Researcher: The binder covers a mostly helical surface of a bacterial nucleotidyltransferase, where exposed aromatic rings lie among charged side chains.

Target sequence: MASLARAVERLKAALERPKDEFIRDSAIQRFEFTFELAWKTLKTFLELQGLEARSPRAAIRGAFQVGLLPEDPFWLEMLELRNLTNHTYDEALAERIYAELPKALERFQELLRRLEEPA

Starting binder: SRIRYQFRLTANAVLTEFLDDDDDDDDDDEEVAEEVLDFLDAQDEAMEAVAKDENITAESVASVIVSSLESKGNESIVRLFKERFRDALA

Modeller: The structures and binding effects here all come from computation rather than experiment. Each variant is compared with the template, the best design so far.

Researcher: What about L40Q? Leu40, in the binder's second helix, rests against target Arg30 and Phe33.

Modeller: It ranks about level, so the template stays. Gln40 lies against Arg30 with a backbone hydrogen bond, which may offset losing Phe33.

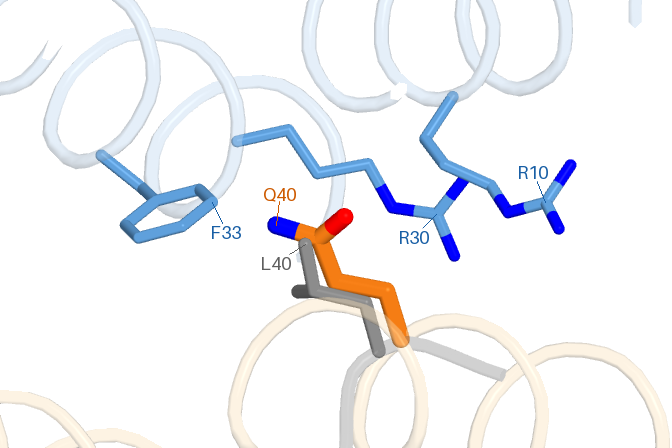
L40Q near target Arg10, Arg30 and Phe33, with the old side chain gray, the new one orange and target residues blue. Only one of the repeated predictions is pictured each time, with dashes for its possible hydrogen bonds; only those that persist from model to model count as bonds in the text.

Researcher: And R4K? Arg4, in the first helix, touches target Phe22, pairs with Glu91 and sits near the like-charged Arg24.

Modeller: Predicted binding hardly changes, and the swap is dropped. Lys4 makes no lasting contact, so arginine's attractions and repulsion may roughly cancel.

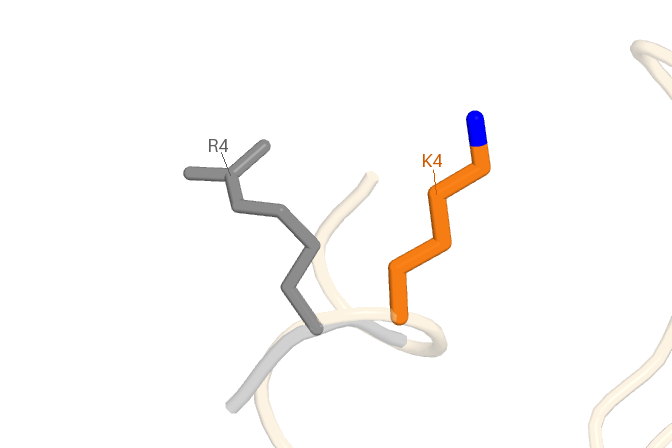
R4K, with the old binder overlaid on the new pose and no target residue close enough to draw.

Researcher: D41Y replaces a second-helix aspartate that forms a salt bridge with target Arg10.

Modeller: That underperforms in silico, and the template stands. No reliable pose emerges, but a bulky, neutral ring cannot supply the charge that arginine presumably favors.

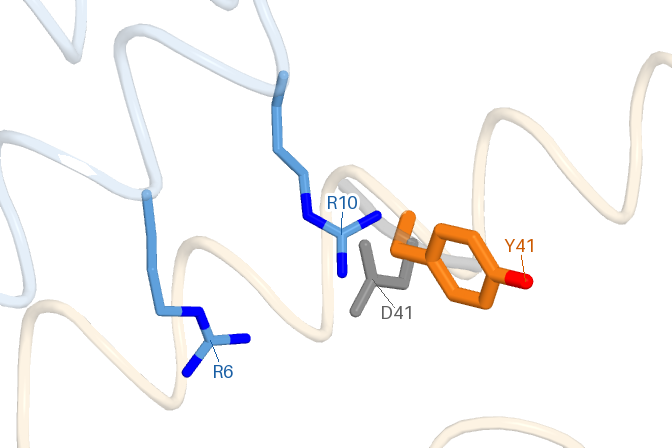
D41Y beside target Arg6 and Arg10.

Researcher: What of V36M/Q43E, both in the second helix? Val36 contacts target Phe33, and Gln43 hydrogen-bonds to Gln29.

Modeller: The ranking is essentially unchanged, so neither is kept. Met36 still meets Phe33, while Glu43 hydrogen-bonds to target Ser26 and Gln29. Each seems to do much the same job as before.

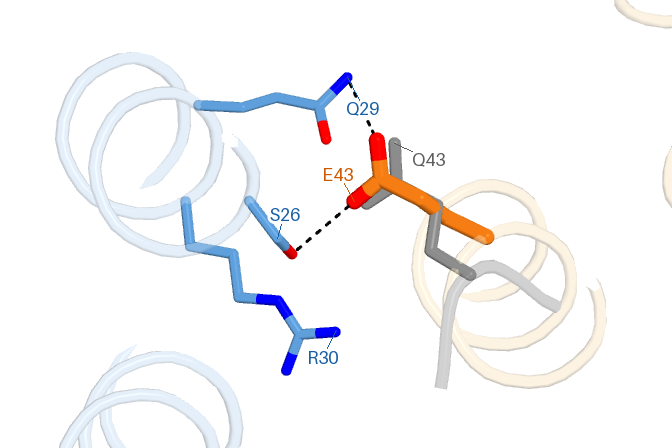
Q43E with target Ser26, Gln29 and Arg30.

Researcher: In D41G/E48H, Asp41 is the partner of target Arg10, and Glu48, farther along that helix, grazes target Arg17.

Modeller: The pair is predicted to bind worse and is discarded. Its placement is uncertain. Removing acids near arginines could hurt, as could glycine's tendency to loosen helices.

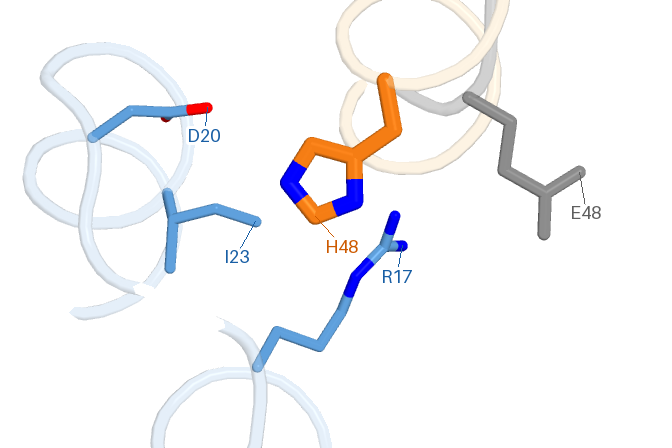
E48H overlaid on the earlier pose, near target Arg17, Asp20 and Ile23.

Researcher: How about F7V/D44R? First-helix Phe7 leans on target Phe22, and second-helix Asp44 pairs with target Arg30.

Modeller: It ranks lower, with no dependable pose, and is set aside. Arg44 would face a like charge and valine offers less surface than phenylalanine, so either could be responsible.

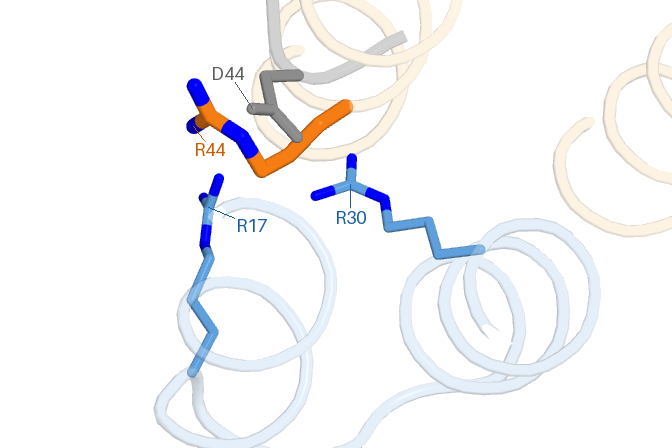
D44R overlaid on the earlier pose, with target Arg17 and Arg30.

Researcher: R8Q/L19M changes the first helix. Arg8 pairs with target Asp25 and hydrogen-bonds to the Thr88 backbone; Leu19 touches target Phe33 and Glu36.

Modeller: This outperforms the template in silico and replaces it. The binder shifts, putting Gln8 and Tyr5 against target Phe22 and Met19 against Phe33. Binder Arg4 now pairs with target Asp20, and binder Asn12 gains a backbone hydrogen bond with Gln29. The new seating may explain the gain, though neither swap can be credited alone.

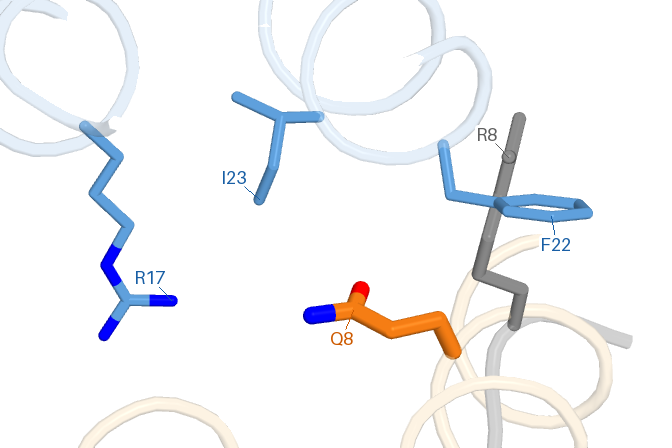
R8Q near target Arg17, Phe22 and Ile23, with the old binder overlaid on the new pose.

Researcher: And E34L? In this pose, second-helix Glu34 only brushes target Arg6.

Modeller: It is predicted to bind better and joins the template. Leu34 merely skims target Ser3 and Arg6, and binder Asp44 loses a salt bridge to Arg17, so the contacts don't explain the gain.

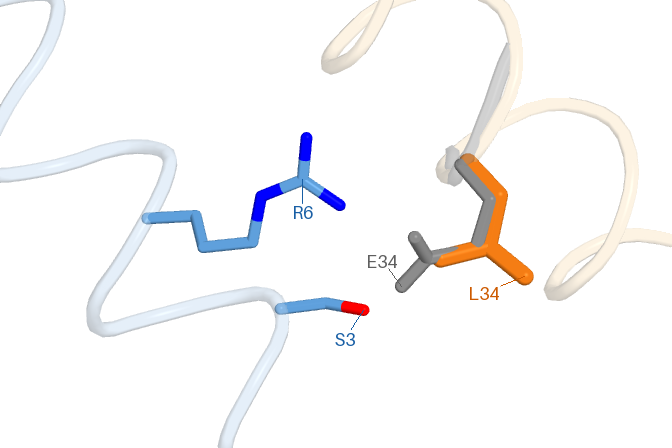
E34L next to target Ser3 and Arg6.

Researcher: Take Q43L/A51K, in the second helix. Gln43 now hydrogen-bonds to target Arg30, while Ala51 has no steady partner.

Modeller: The variant ranks higher, and both swaps carry forward. Leu43 hardly reaches target Gln29, but Lys51 pairs with Asp20 and lies against Phe22. The pose moves again: binder Arg4 leaves Asp20 for Glu21 and Phe22, near Arg24, while Tyr5 and Gln8 leave Phe22. Lysine's greasy stem and charged tip plausibly suit this spot, though its effect isn't isolated.

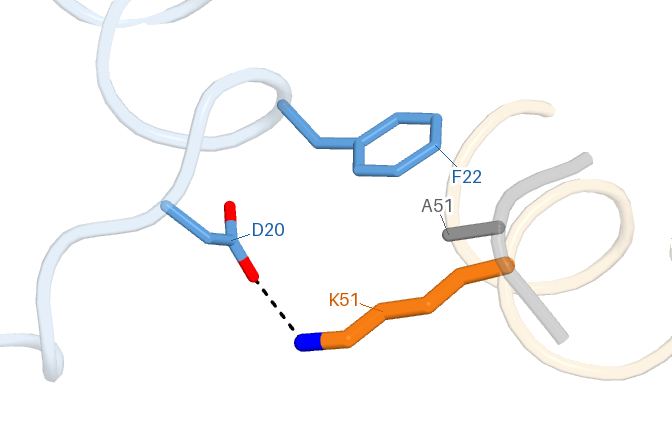
A51K with target Asp20 and Phe22, the old binder overlaid on the new pose.

Researcher: What does Y5R do? First-helix Tyr5 sits against target Tyr89.

Modeller: It comes out about even in silico, so tyrosine stays. Arg5 keeps that contact, hydrogen-bonds to the Tyr89 backbone and pairs with target Glu91. Binder Glu30 loses its packing against Ser3, so gains and losses may balance.

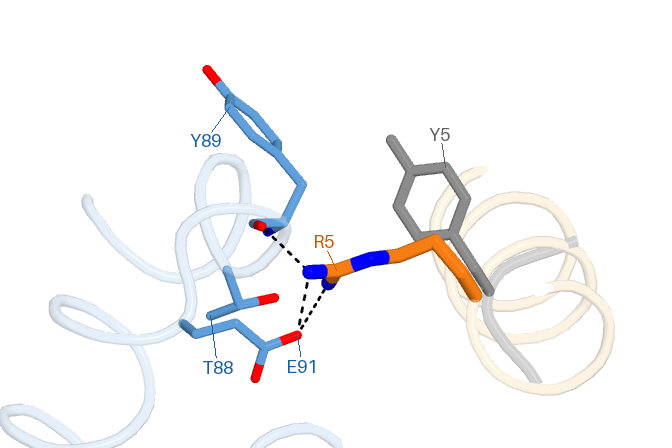
Y5R beside target Thr88, Tyr89 and Glu91.

Researcher: And D44A? Asp44 currently hydrogen-bonds to target Ser26 and pairs with Arg30.

Modeller: Alanine is predicted to bind worse and isn't kept. It scarcely reaches either residue, and binder contacts with target Gln29 and Ser3 also slip. The acid probably anchors this helix, which fits the earlier variant containing D44R.

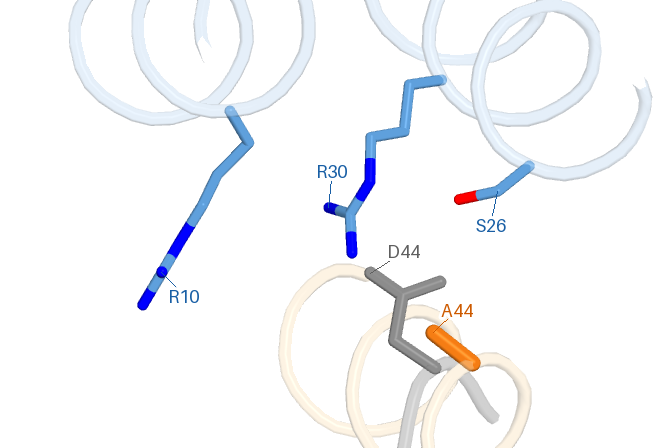
D44A near target Arg10, Ser26 and Arg30.

Researcher: Consider L40R/D41E. Leu40 meets target Arg30 and Phe33, with a backbone hydrogen bond to Arg30. Asp41 now pairs with Arg6, Arg10 and Arg30.

Modeller: It ranks far lower, yields no trustworthy pose and is dropped. Arg40 would bring positive charge into an arginine cluster, and glutamate may be too long to substitute for aspartate. Their effects can't be separated.

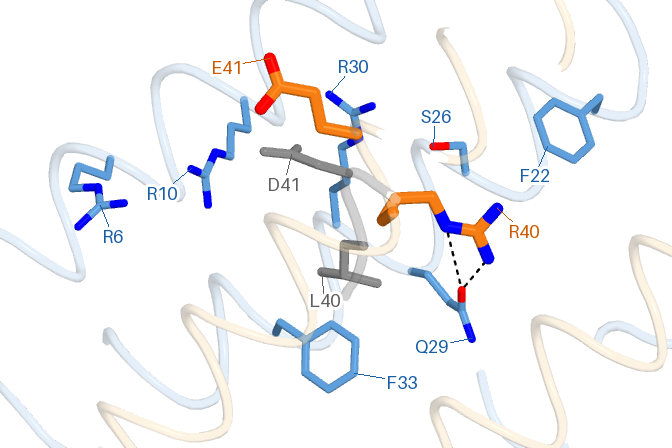
L40R/D41E among target Arg6, Arg10, Phe22, Ser26, Gln29, Arg30 and Phe33.

Researcher: What about L15I? First-helix Leu15 has no consistent target contact in this template.

Modeller: Isoleucine outperforms leucine in silico and is adopted, though it has no steady contact either. Binder Gln8 gains a hydrogen bond to target Thr88, and binder Ala33 meets target Leu37, while other contacts fade. Any benefit looks indirect, perhaps through how the helices sit.

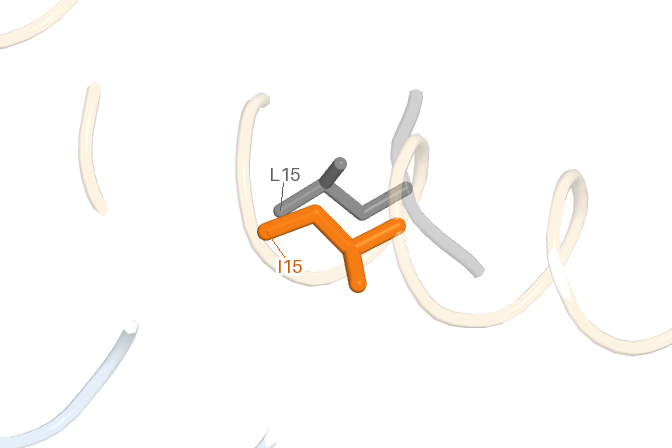
L15I, with no target residue near enough to draw.

Researcher: Then R4Y/E30Y? Arg4 touches target Glu21 and Phe22, near Arg24, and pairs with Asp25 and Glu91. Second-helix Glu30 hydrogen-bonds to target Ser3.

Modeller: Predicted binding is worse, so the template holds. Tyr4 touches Phe22 and hydrogen-bonds to Asp25; Tyr30 rests on target Ala2 and Ser3. The rings may not repay the lost salt bridges and Ser3 hydrogen bonds, although Arg4 was replaceable in the starting pose.

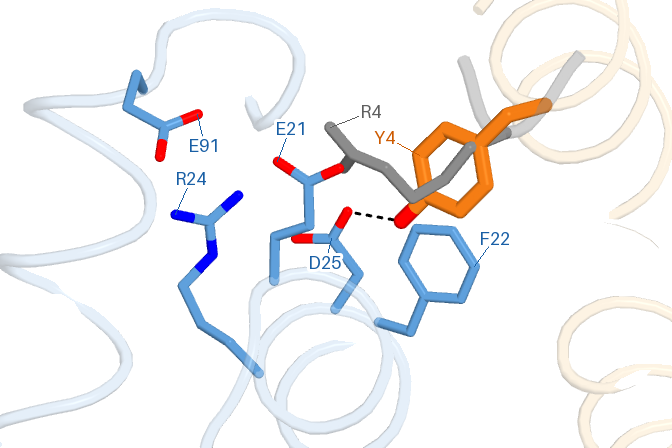
R4Y with target Glu21, Phe22, Arg24, Asp25 and Glu91.

Researcher: How does N12H/V36M fare? First-helix Asn12 lightly touches target Glu32 and Thr85, and Val36 contacts target Phe33.

Modeller: It ranks higher and becomes the template. His12 hydrogen-bonds to target Glu32 and Asn86 and nestles against Thr85 and Asn86, while binder Ile15 settles onto Gln29 and Glu32. Met36 stays on Phe33. Histidine's larger polar ring may bridge a gap here, but it never appears without Met36.

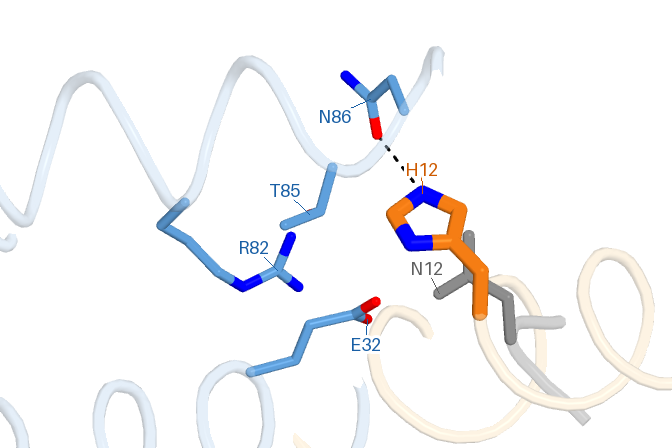
N12H among target Glu32, Arg82, Thr85 and Asn86.

Researcher: And I15L, with Ile15 now against target Gln29 and Glu32?

Modeller: The reversal is predicted to bind worse, so isoleucine remains. Leu15 touches Glu32 and Phe33 instead. Both comparisons favor isoleucine, suggesting that branching close to the backbone helps seat this helix.

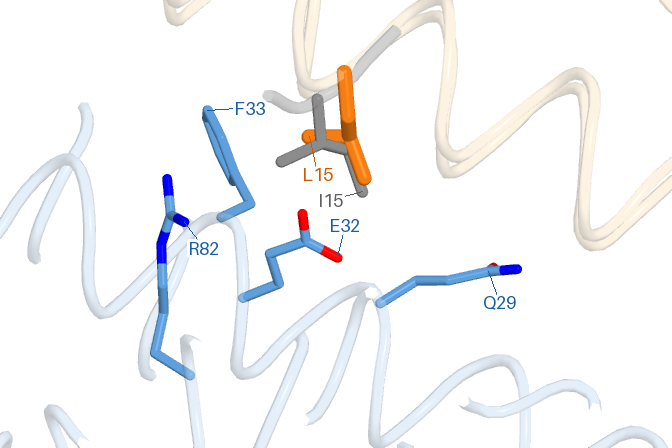
I15L near target Gln29, Glu32, Phe33 and Arg82.

Researcher: What about Y5R/A33V? Tyr5 contacts target Tyr89, and second-helix Ala33 meets target Phe33 and Leu37.

Modeller: The combination underperforms in silico and isn't kept. Arg5 touches Tyr89 without its earlier salt bridge, Val33 additionally reaches target Ser3, and binder Gln8 trades a Thr88 hydrogen bond for one with Asp25. Crowding by valine is plausible, since Y5R alone was neutral, but that was on an older template.

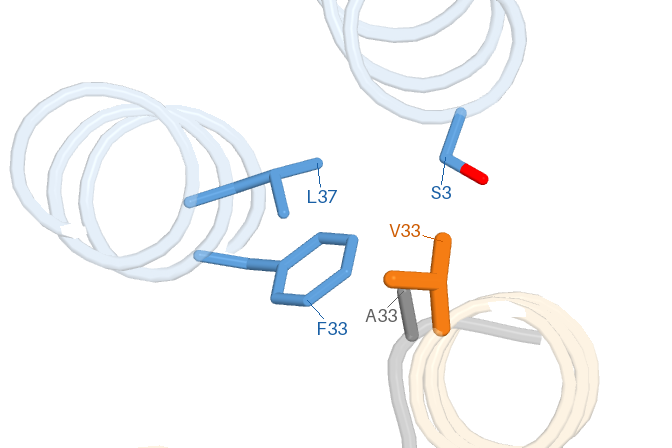
A33V with target Ser3, Phe33 and Leu37.

Researcher: Which design is best overall?

Modeller: The one carrying R8Q/N12H/L15I/L19M/E34L/V36M/Q43L/A51K. It ranks far higher than the start, with a confidently predicted interface.

Final binder: SRIRYQFQLTAHAVITEFMDDDDDDDDDDEEVALEMLDFLDALDEAMEAVKKDENITAESVASVIVSSLESKGNESIVRLFKERFRDALA

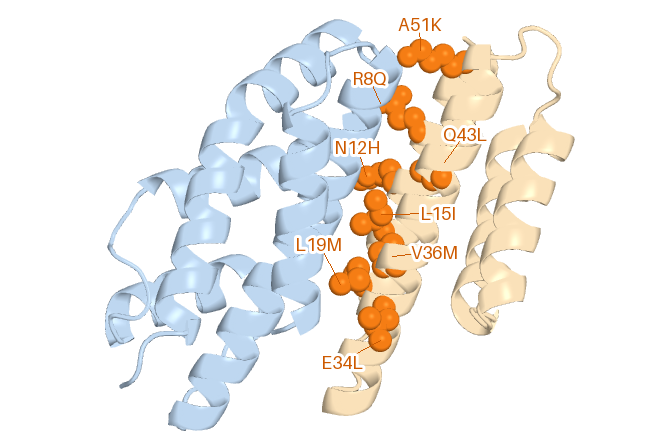
The final complex, with the target pale blue, the binder pale orange and side chains that differ from the start as orange spheres.

Researcher: So what does this target want from a binder?

Modeller: The predictions favor short acids at binder positions 41 and 44, facing target Arg10, Arg30 and Ser26. Nonpolar side chains at 19, 33, 36, 37 and 40 surround target Phe33, although glutamine was tolerated at 40. Binder Met47, Val50 and Lys51 cover target Phe22, with the lysine also reaching Asp20.

Along the first helix, the favored design has hydrogen-bonding Gln8 and His12 facing target Thr88, Glu32 and Asn86, and isoleucine rather than leucine at 15. Leucine at 34 is favored too, for unclear reasons.

The predictions argue against removing the acids at 41 and 44. From paired swaps, they more tentatively discourage positive charge beside target Arg30 and extra bulk at binder position 33.